Tuning an antibody Fv against a DUF424 family protein

Our starting design was an antibody Fv that sat along the C-terminal strand of a DUF424 family protein from a Candidatus Lokiarchaeota archaeon. The structures and binding outcomes here were all estimated by computation, and none was measured. Numbering runs sequentially along each chain.

The target: MKVYIKLHNKPSGQVIAVCDADLLGKVIKTKKLSINVSTGFYKGELISIEEAINILKNASNFNIIGSNIIAAVVRNKIIPDTAILKINNIPLAMKFII

The starting design: VH: EVQLVESGGGLVQPGGSLRLSCAASGYTFSDYVINWVRQAPGKGLEWVGDINTKTGKTNYNQNFKDRFTISRDKSKNTAYLQMNSLRAEDTAVYYCARSPRELFIGGMTYYWGQGTLVTVSS VL: DIQMTQSPSSLSASVGDRVTITCRASESTSIFGGYFRNWFQQKPGKAPKLLIYSLFNLQSGVPSRFSGSGSGTDFTLTISSLQPEDFATYYCHQLSIGGSAFGQGTKVEIK

Computed backbone of the complex, before any changes:
Amino acid sequence: MKVYIKLHNKPSGQVIAVCDADLLGKVIKTKKLSINVSTGFYKGELISIEEAINILKNASNFNIIGSNIIAAVVRNKIIPDTAILKINNIPLAMKFII
Amino acid sequence: EVQLVESGGGLVQPGGSLRLSCAASGYTFSDYVINWVRQAPGKGLEWVGDINTKTGKTNYNQNFKDRFTISRDKSKNTAYLQMNSLRAEDTAVYYCARSPRELFIGGMTYYWGQGTLVTVSS
Amino acid sequence: DIQMTQSPSSLSASVGDRVTITCRASESTSIFGGYFRNWFQQKPGKAPKLLIYSLFNLQSGVPSRFSGSGSGTDFTLTISSLQPEDFATYYCHQLSIGGSAFGQGTKVEIK
């Protein structure tokens, strides 16, 4: 299973974007929210979930979406289960340290 | 119970200086961010800046960065707002507010103090 | 610095009316880029109270008549059936790694 990972280096810090490969470019909607899994934000290198987990273990700031990557980060205790939000059955999580 | 208590407000002349304190209790001080927010009489909320109480890292509204300094003393569980070169437009109620150091999309808390009044007047 | 433009600046409505308050951020970034967009309520003489965080999540104890939504630079607070206790000033807010910002506020008056 593969994911896209993109590292965003900003003056305020690095943000790591990860999405399941099959979600790239999709728009996920509910009545209250529309989420664009935009190529500008998520399309970086295509890597294995194992490689993504190794990067995410040490990440302070990340934005991740998809059932495969989310299941892996939960298994590896990278995020608490209360941090997961589902939109139209697609899980996502974000962590930012100020 | 989480409590934030501001103190140090009062009357000060233009050009003067004042240091506000935000005494925190009821939680682990280093786990959260302390924000300073002000409100001029009859006006809206204006974010002044914040401090990561664990690292001491600060962020400022650019309108204040050259005159105001935020600091903390971990041994006293207290954050400070040092205000210099005060002007009449700095007259406001100054709040401290606690926000999470780790932000998750699925969880957020905010606790506010009661505020302390600063009056800058001749 | 992020600028938050909030409209209207004030409104007057009857009990039971649907009320919508709109906020526009100066930077076109999504909540997925580390920008958390919130709504606060403030009653006279009191500190603000968090109503909605991360666009649409109700804070514990907030009535379900309050809801939030947003897309792009724009986000909204809706009160589906205005009650007398909803007389207050409402502020949009954005929190990010680099700091935060408030809108100018919207004063809601009950007829």

In CDR-H3, VH R101 and L103 made backbone hydrogen bonds with target I98 and F96, while VH F104 lay against target P80, A83 and K95. From CDR-L1, VL F32 reached target I35, N63 and M94, and VL F36 rested on target F96. Each variant was built on the best design so far, the incumbent, and compared with it.

We begin with VH G107R, at a CDR-H3 glycine that had no steady contact with the target. Judged against the starting design, it conferred improved predicted binding and was carried forward. The arginine hydrogen-bonded to target T82, so its long side chain probably helped by reaching a polar partner that glycine could not.

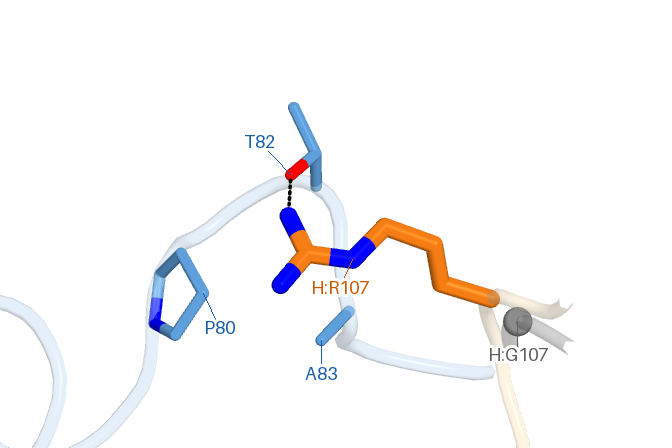
VH G107R near target P80, T82 and A83, with the old side chain in gray, the new one in orange and target residues in blue. Dashes in these pictures mark polar contacts in a single prediction; the description keeps to bonds found in a majority of the models.

Consider VL I97L, in CDR-L3, where the isoleucine leaned on target F96. It tended to leave predicted binding alone, and the incumbent stayed. Leucine met the same ring, apparently an even exchange of similar hydrophobic groups.

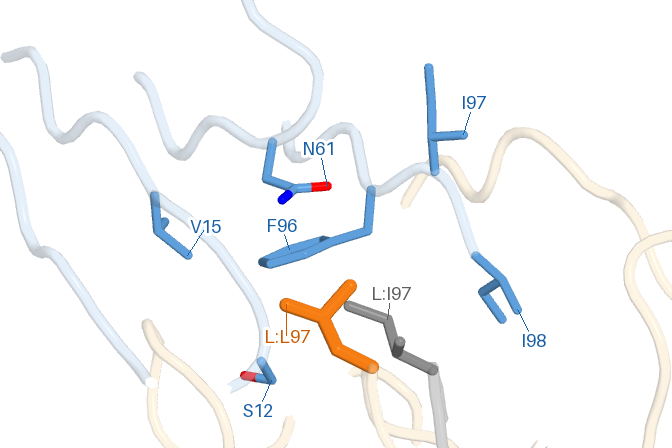
VL I97L with target S12, V15, N61, F96, I97 and I98.

VL L55A shortened a CDR-L2 leucine that only grazed target L33. Following this substitution, the Fv was predicted to bind about as strongly as before, so it was not adopted. Alanine also grazed L33, and contacts appeared between VH E102 and target I97 and between VL I97 and target S12. The leucine had presumably contributed little.

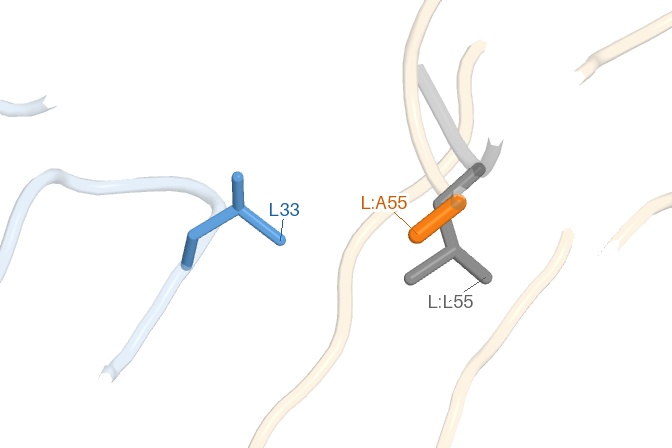
VL L55A beside target L33.

VL L55V/I97P revisited both positions, the leucine at the fringe of target L33 and the isoleucine on target F96. Basically, the pair pushed predicted binding nowhere and was set aside. Valine settled against L33, while proline left F96 and just brushed target S12. Among other shifts, VL F32 picked up F96, so gains may have offset losses.

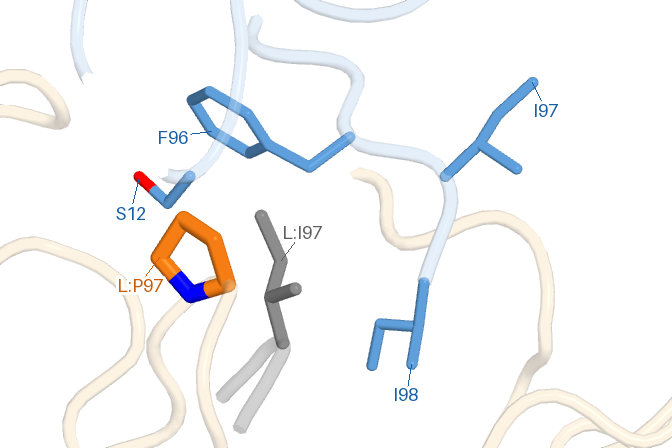
VL I97P with target S12, F96, I97 and I98.

Next came VH G106Q with VL I31T. The glycine had skimmed target T82, A83 and L85, and the isoleucine had rested on target N63 and M94. Together they likely made the Fv neither a tighter nor a looser binder in the model, and neither was kept. Glutamine lay against A83 and L85, but threonine hardly reached M94, and VH I105 lost a backbone hydrogen bond to that methionine. Again, the effects may have cancelled.

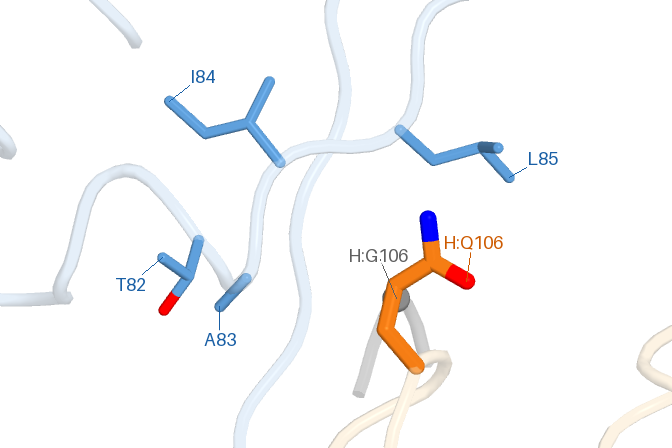
VH G106Q with target T82, A83, I84 and L85.

VH F104Y came with VL Y35G. The phenylalanine had covered target I79, P80, A83 and K95, whereas the VL tyrosine had no consistent partner on the target. So, this variant versus the incumbent: the variant was predicted to bind tighter, and took over. VH Y104 kept P80, A83 and K95, and VL G35 lightly touched target M94 and F96. Elsewhere, VL I31 met target I35, VL L55 met target L33, and framework VL G70 made a backbone hydrogen bond with target S34. Removing a bulky ring may have let VL settle closer, though neither substitution can be credited alone.

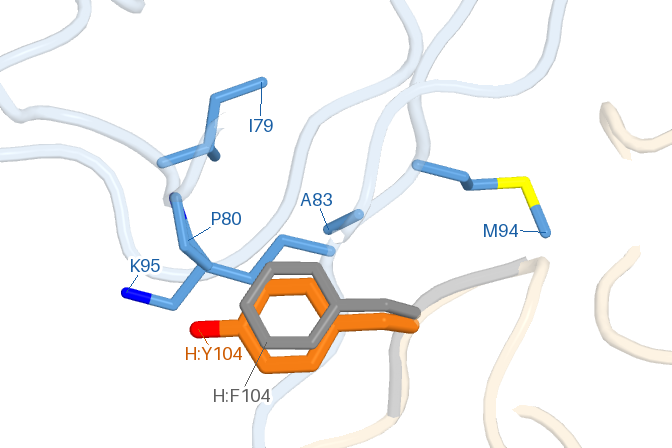
VH F104Y with target I79, P80, A83, M94 and K95.

VH Y104S and VL G35S then put serine at both sites, replacing the ring on target P80, A83 and K95 and the glycine near target M94 and F96. Judged against the incumbent, they conferred greatly diminished predicted binding and were dropped. VL S35 touched much as glycine had, but VH S104 left the tyrosine's patch and only skimmed M94. The missing ring was the likelier cause, although the VL serine may have added to it.

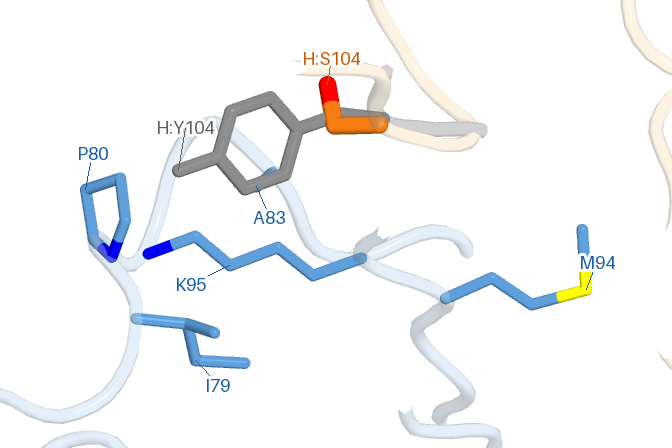
VH Y104S with target I79, P80, A83, M94 and K95.

Now consider VH L103V with VL I97L. The VH leucine had lain on target F96 and I98, with a backbone hydrogen bond to F96, and the VL isoleucine by now touched target S12, G13, N61 and F96. This pair tended to improve predicted binding and became the incumbent. Valine kept the hydrogen bond and I98 but gave up packing against F96, while the VL leucine kept its predecessor's partners. VH I105 also gained target L92, and VL F32 gained target L85. Valine favors an extended backbone, which might suit pairing with a strand. Still, VL I97L had been neutral only in an earlier design, so we cannot give valine the credit.

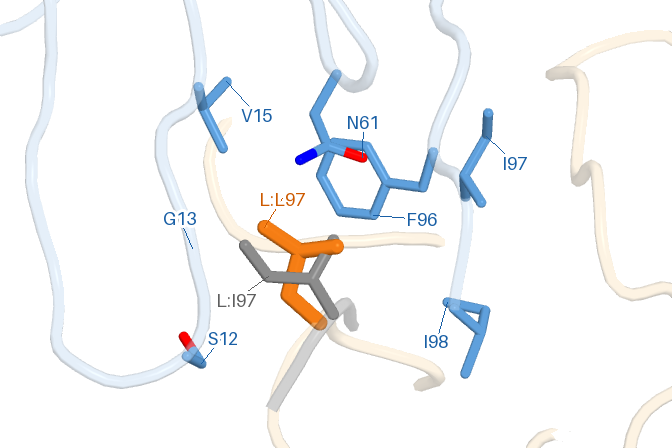
VL I97L with target S12, G13, V15, N61, F96, I97 and I98.

VH D50E lengthened an acidic CDR-H2 residue that scarcely reached target I98. Following this substitution, modelled binding was about as strong as before, and the aspartate stayed. Glutamate was just as peripheral, its extra length evidently finding no new partner.

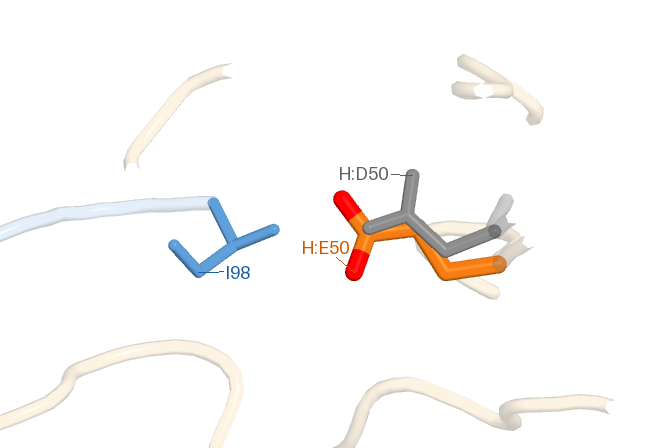
VH D50E beside target I98.

VL F36L replaced the ring resting on target M94 and F96. Basically, it pushed predicted binding downward and was not kept. Leucine touched both residues, but VL F32 lost target L85 and M94, and VL G70 lost a backbone hydrogen bond with target K32. The broad, flat ring may therefore have helped hold its neighbors in place.

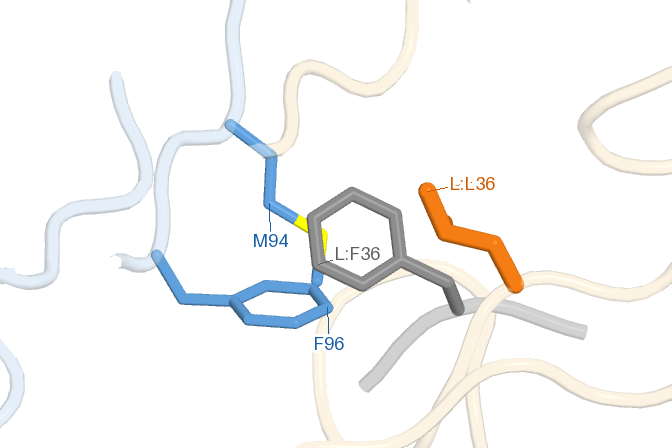
VL F36L against target M94 and F96.

VH G106A and VL G33E gave side chains to two glycines, the first barely reaching target A83 and the second barely reaching target F41 and N63. The model suggested that they likely made the Fv a tighter binder, and both were carried forward. Alanine nestled against A83, while glutamate hydrogen-bonded to target S38 and lay along F41. A methyl group filling a small gap and a carboxylate finding a hydroxyl are both plausible gains, but they were not tested separately.

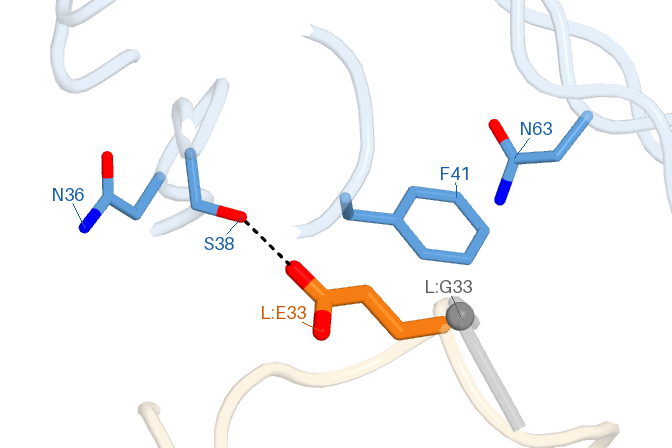
VL G33E with target N36, S38, F41 and N63.

VL L55W/L97Q changed two leucines, one on target L33 and the other on target S12, G13, V15, N61 and F96. So, this variant versus the incumbent: the variant was predicted to bind more weakly, and was discarded. Tryptophan stayed on L33. Glutamine kept F96 and hydrogen-bonded to S12, N61 and the backbone of target I97, but lost G13 and V15, while VL E33 lost its bond to target S38. New hydrogen bonds may not have repaid the cost of burying a polar group, or the bulky tryptophan may have shifted the fit.

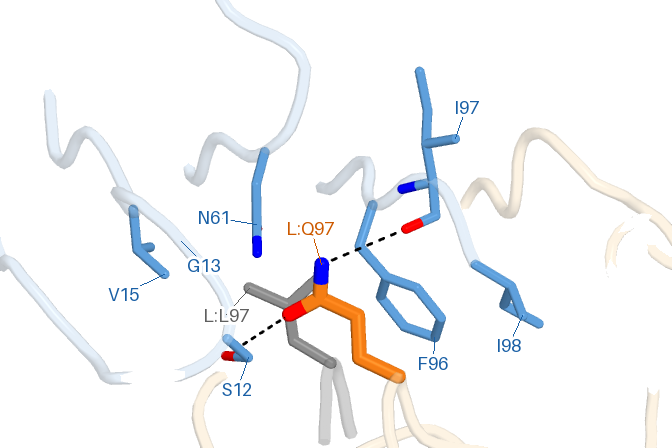
VL L97Q with target S12, G13, V15, N61, F96, I97 and I98.

VH Y104G, on its own, removed the side chain spanning target P80, A83 and K95. Judged against the incumbent, it conferred diminished predicted binding, and the tyrosine stayed. Glycine merely brushed target M94. Neighbors picked up some packing, but VH I105 lost its backbone hydrogen bond to M94 and VH R107 its bond to target T82. The ring seemed both to cover its patch and to steady the loop.

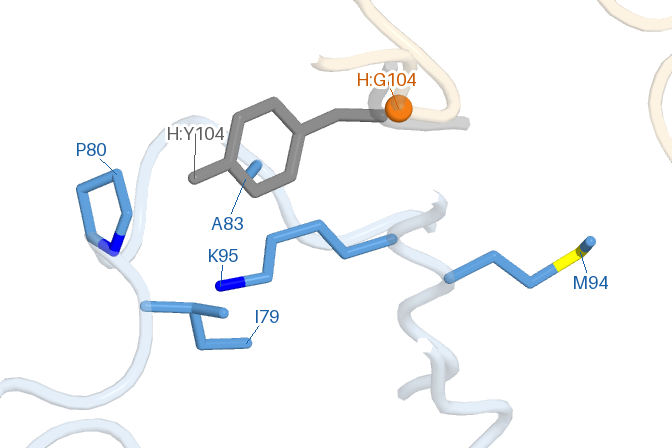
VH Y104G with target I79, P80, A83, M94 and K95.

Consider VL F32T/L95I. The phenylalanine had sat among target I35, L92 and M94, with a backbone hydrogen bond to target N63, and the leucine had rested on target I98. The pair tended to worsen predicted binding and was not adopted. Threonine kept only the hydrogen bond, whereas isoleucine kept I98 and added target F96. That points to lost aromatic packing as the probable cause, without isolating it.

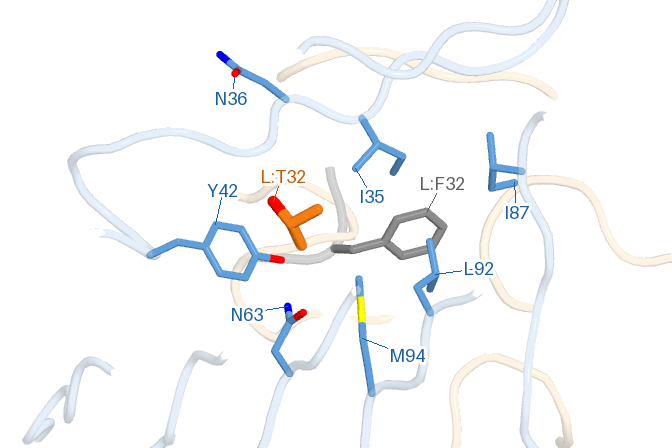
VL F32T with target I35, N36, Y42, N63, I87, L92 and M94.

VL G34I/L55A altered a glycine that grazed target F96 and the leucine on target L33. Following these substitutions, the Fv was expected to bind about as strongly as before, and the incumbent stood. Isoleucine reached target F41, while alanine lost steady contact with the target, so one hydrophobic contact may simply have replaced another.

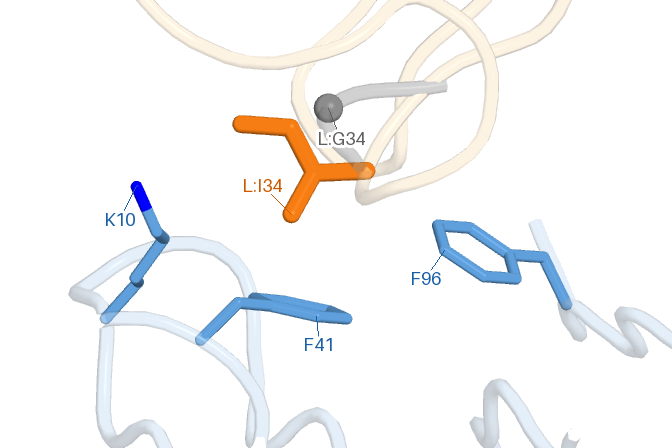
VL G34I with target K10, F41 and F96.

The best design overall thus carried VH L103V/F104Y/G106A/G107R and VL G33E/Y35G/I97L. It was predicted to bind far better than the start, with a confidently modelled interface.

Its sequence: VH: EVQLVESGGGLVQPGGSLRLSCAASGYTFSDYVINWVRQAPGKGLEWVGDINTKTGKTNYNQNFKDRFTISRDKSKNTAYLQMNSLRAEDTAVYYCARSPREVYIARMTYYWGQGTLVTVSS VL: DIQMTQSPSSLSASVGDRVTITCRASESTSIFEGGFRNWFQQKPGKAPKLLIYSLFNLQSGVPSRFSGSGSGTDFTLTISSLQPEDFATYYCHQLSLGGSAFGQGTKVEIK

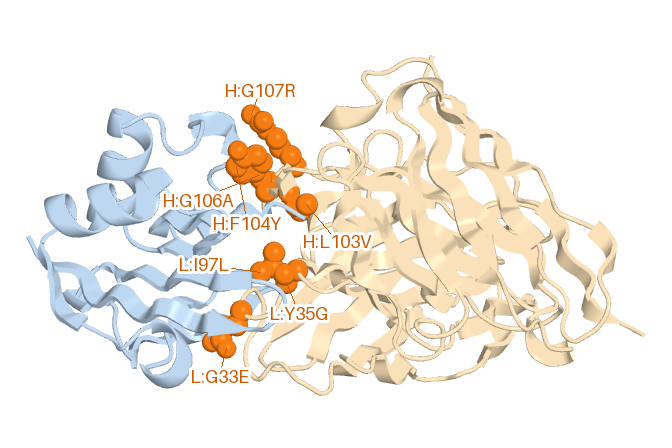
The final complex, with the target in pale blue, the binder in pale orange and the side chains that differ from the start as orange spheres.

What, then, did this target want? The predictions favored a CDR-H3 that paired its backbone with target M94, F96 and I98, flanked by hydrophobic side chains. They favored aromatic rings at VH 104 over target P80, A83 and K95, at VL 36 on target M94 and F96, and probably at VL 32 among target I35, L92 and M94. At the rim, they favored arginine at VH 107 reaching target T82. With the credit shared among paired substitutions, they also favored valine at VH 103, alanine at VH 106, glutamate at VL 33 toward target S38, glycine at VL 35 and leucine at VL 97.

Smaller residues at VL 55 and glutamate at VH 50 made little apparent difference. The predictions argued against shrinking any of the three rings, and against combining tryptophan at VL 55 with glutamine at VL 97, where extra hydrogen bonds did not bring better modelled binding.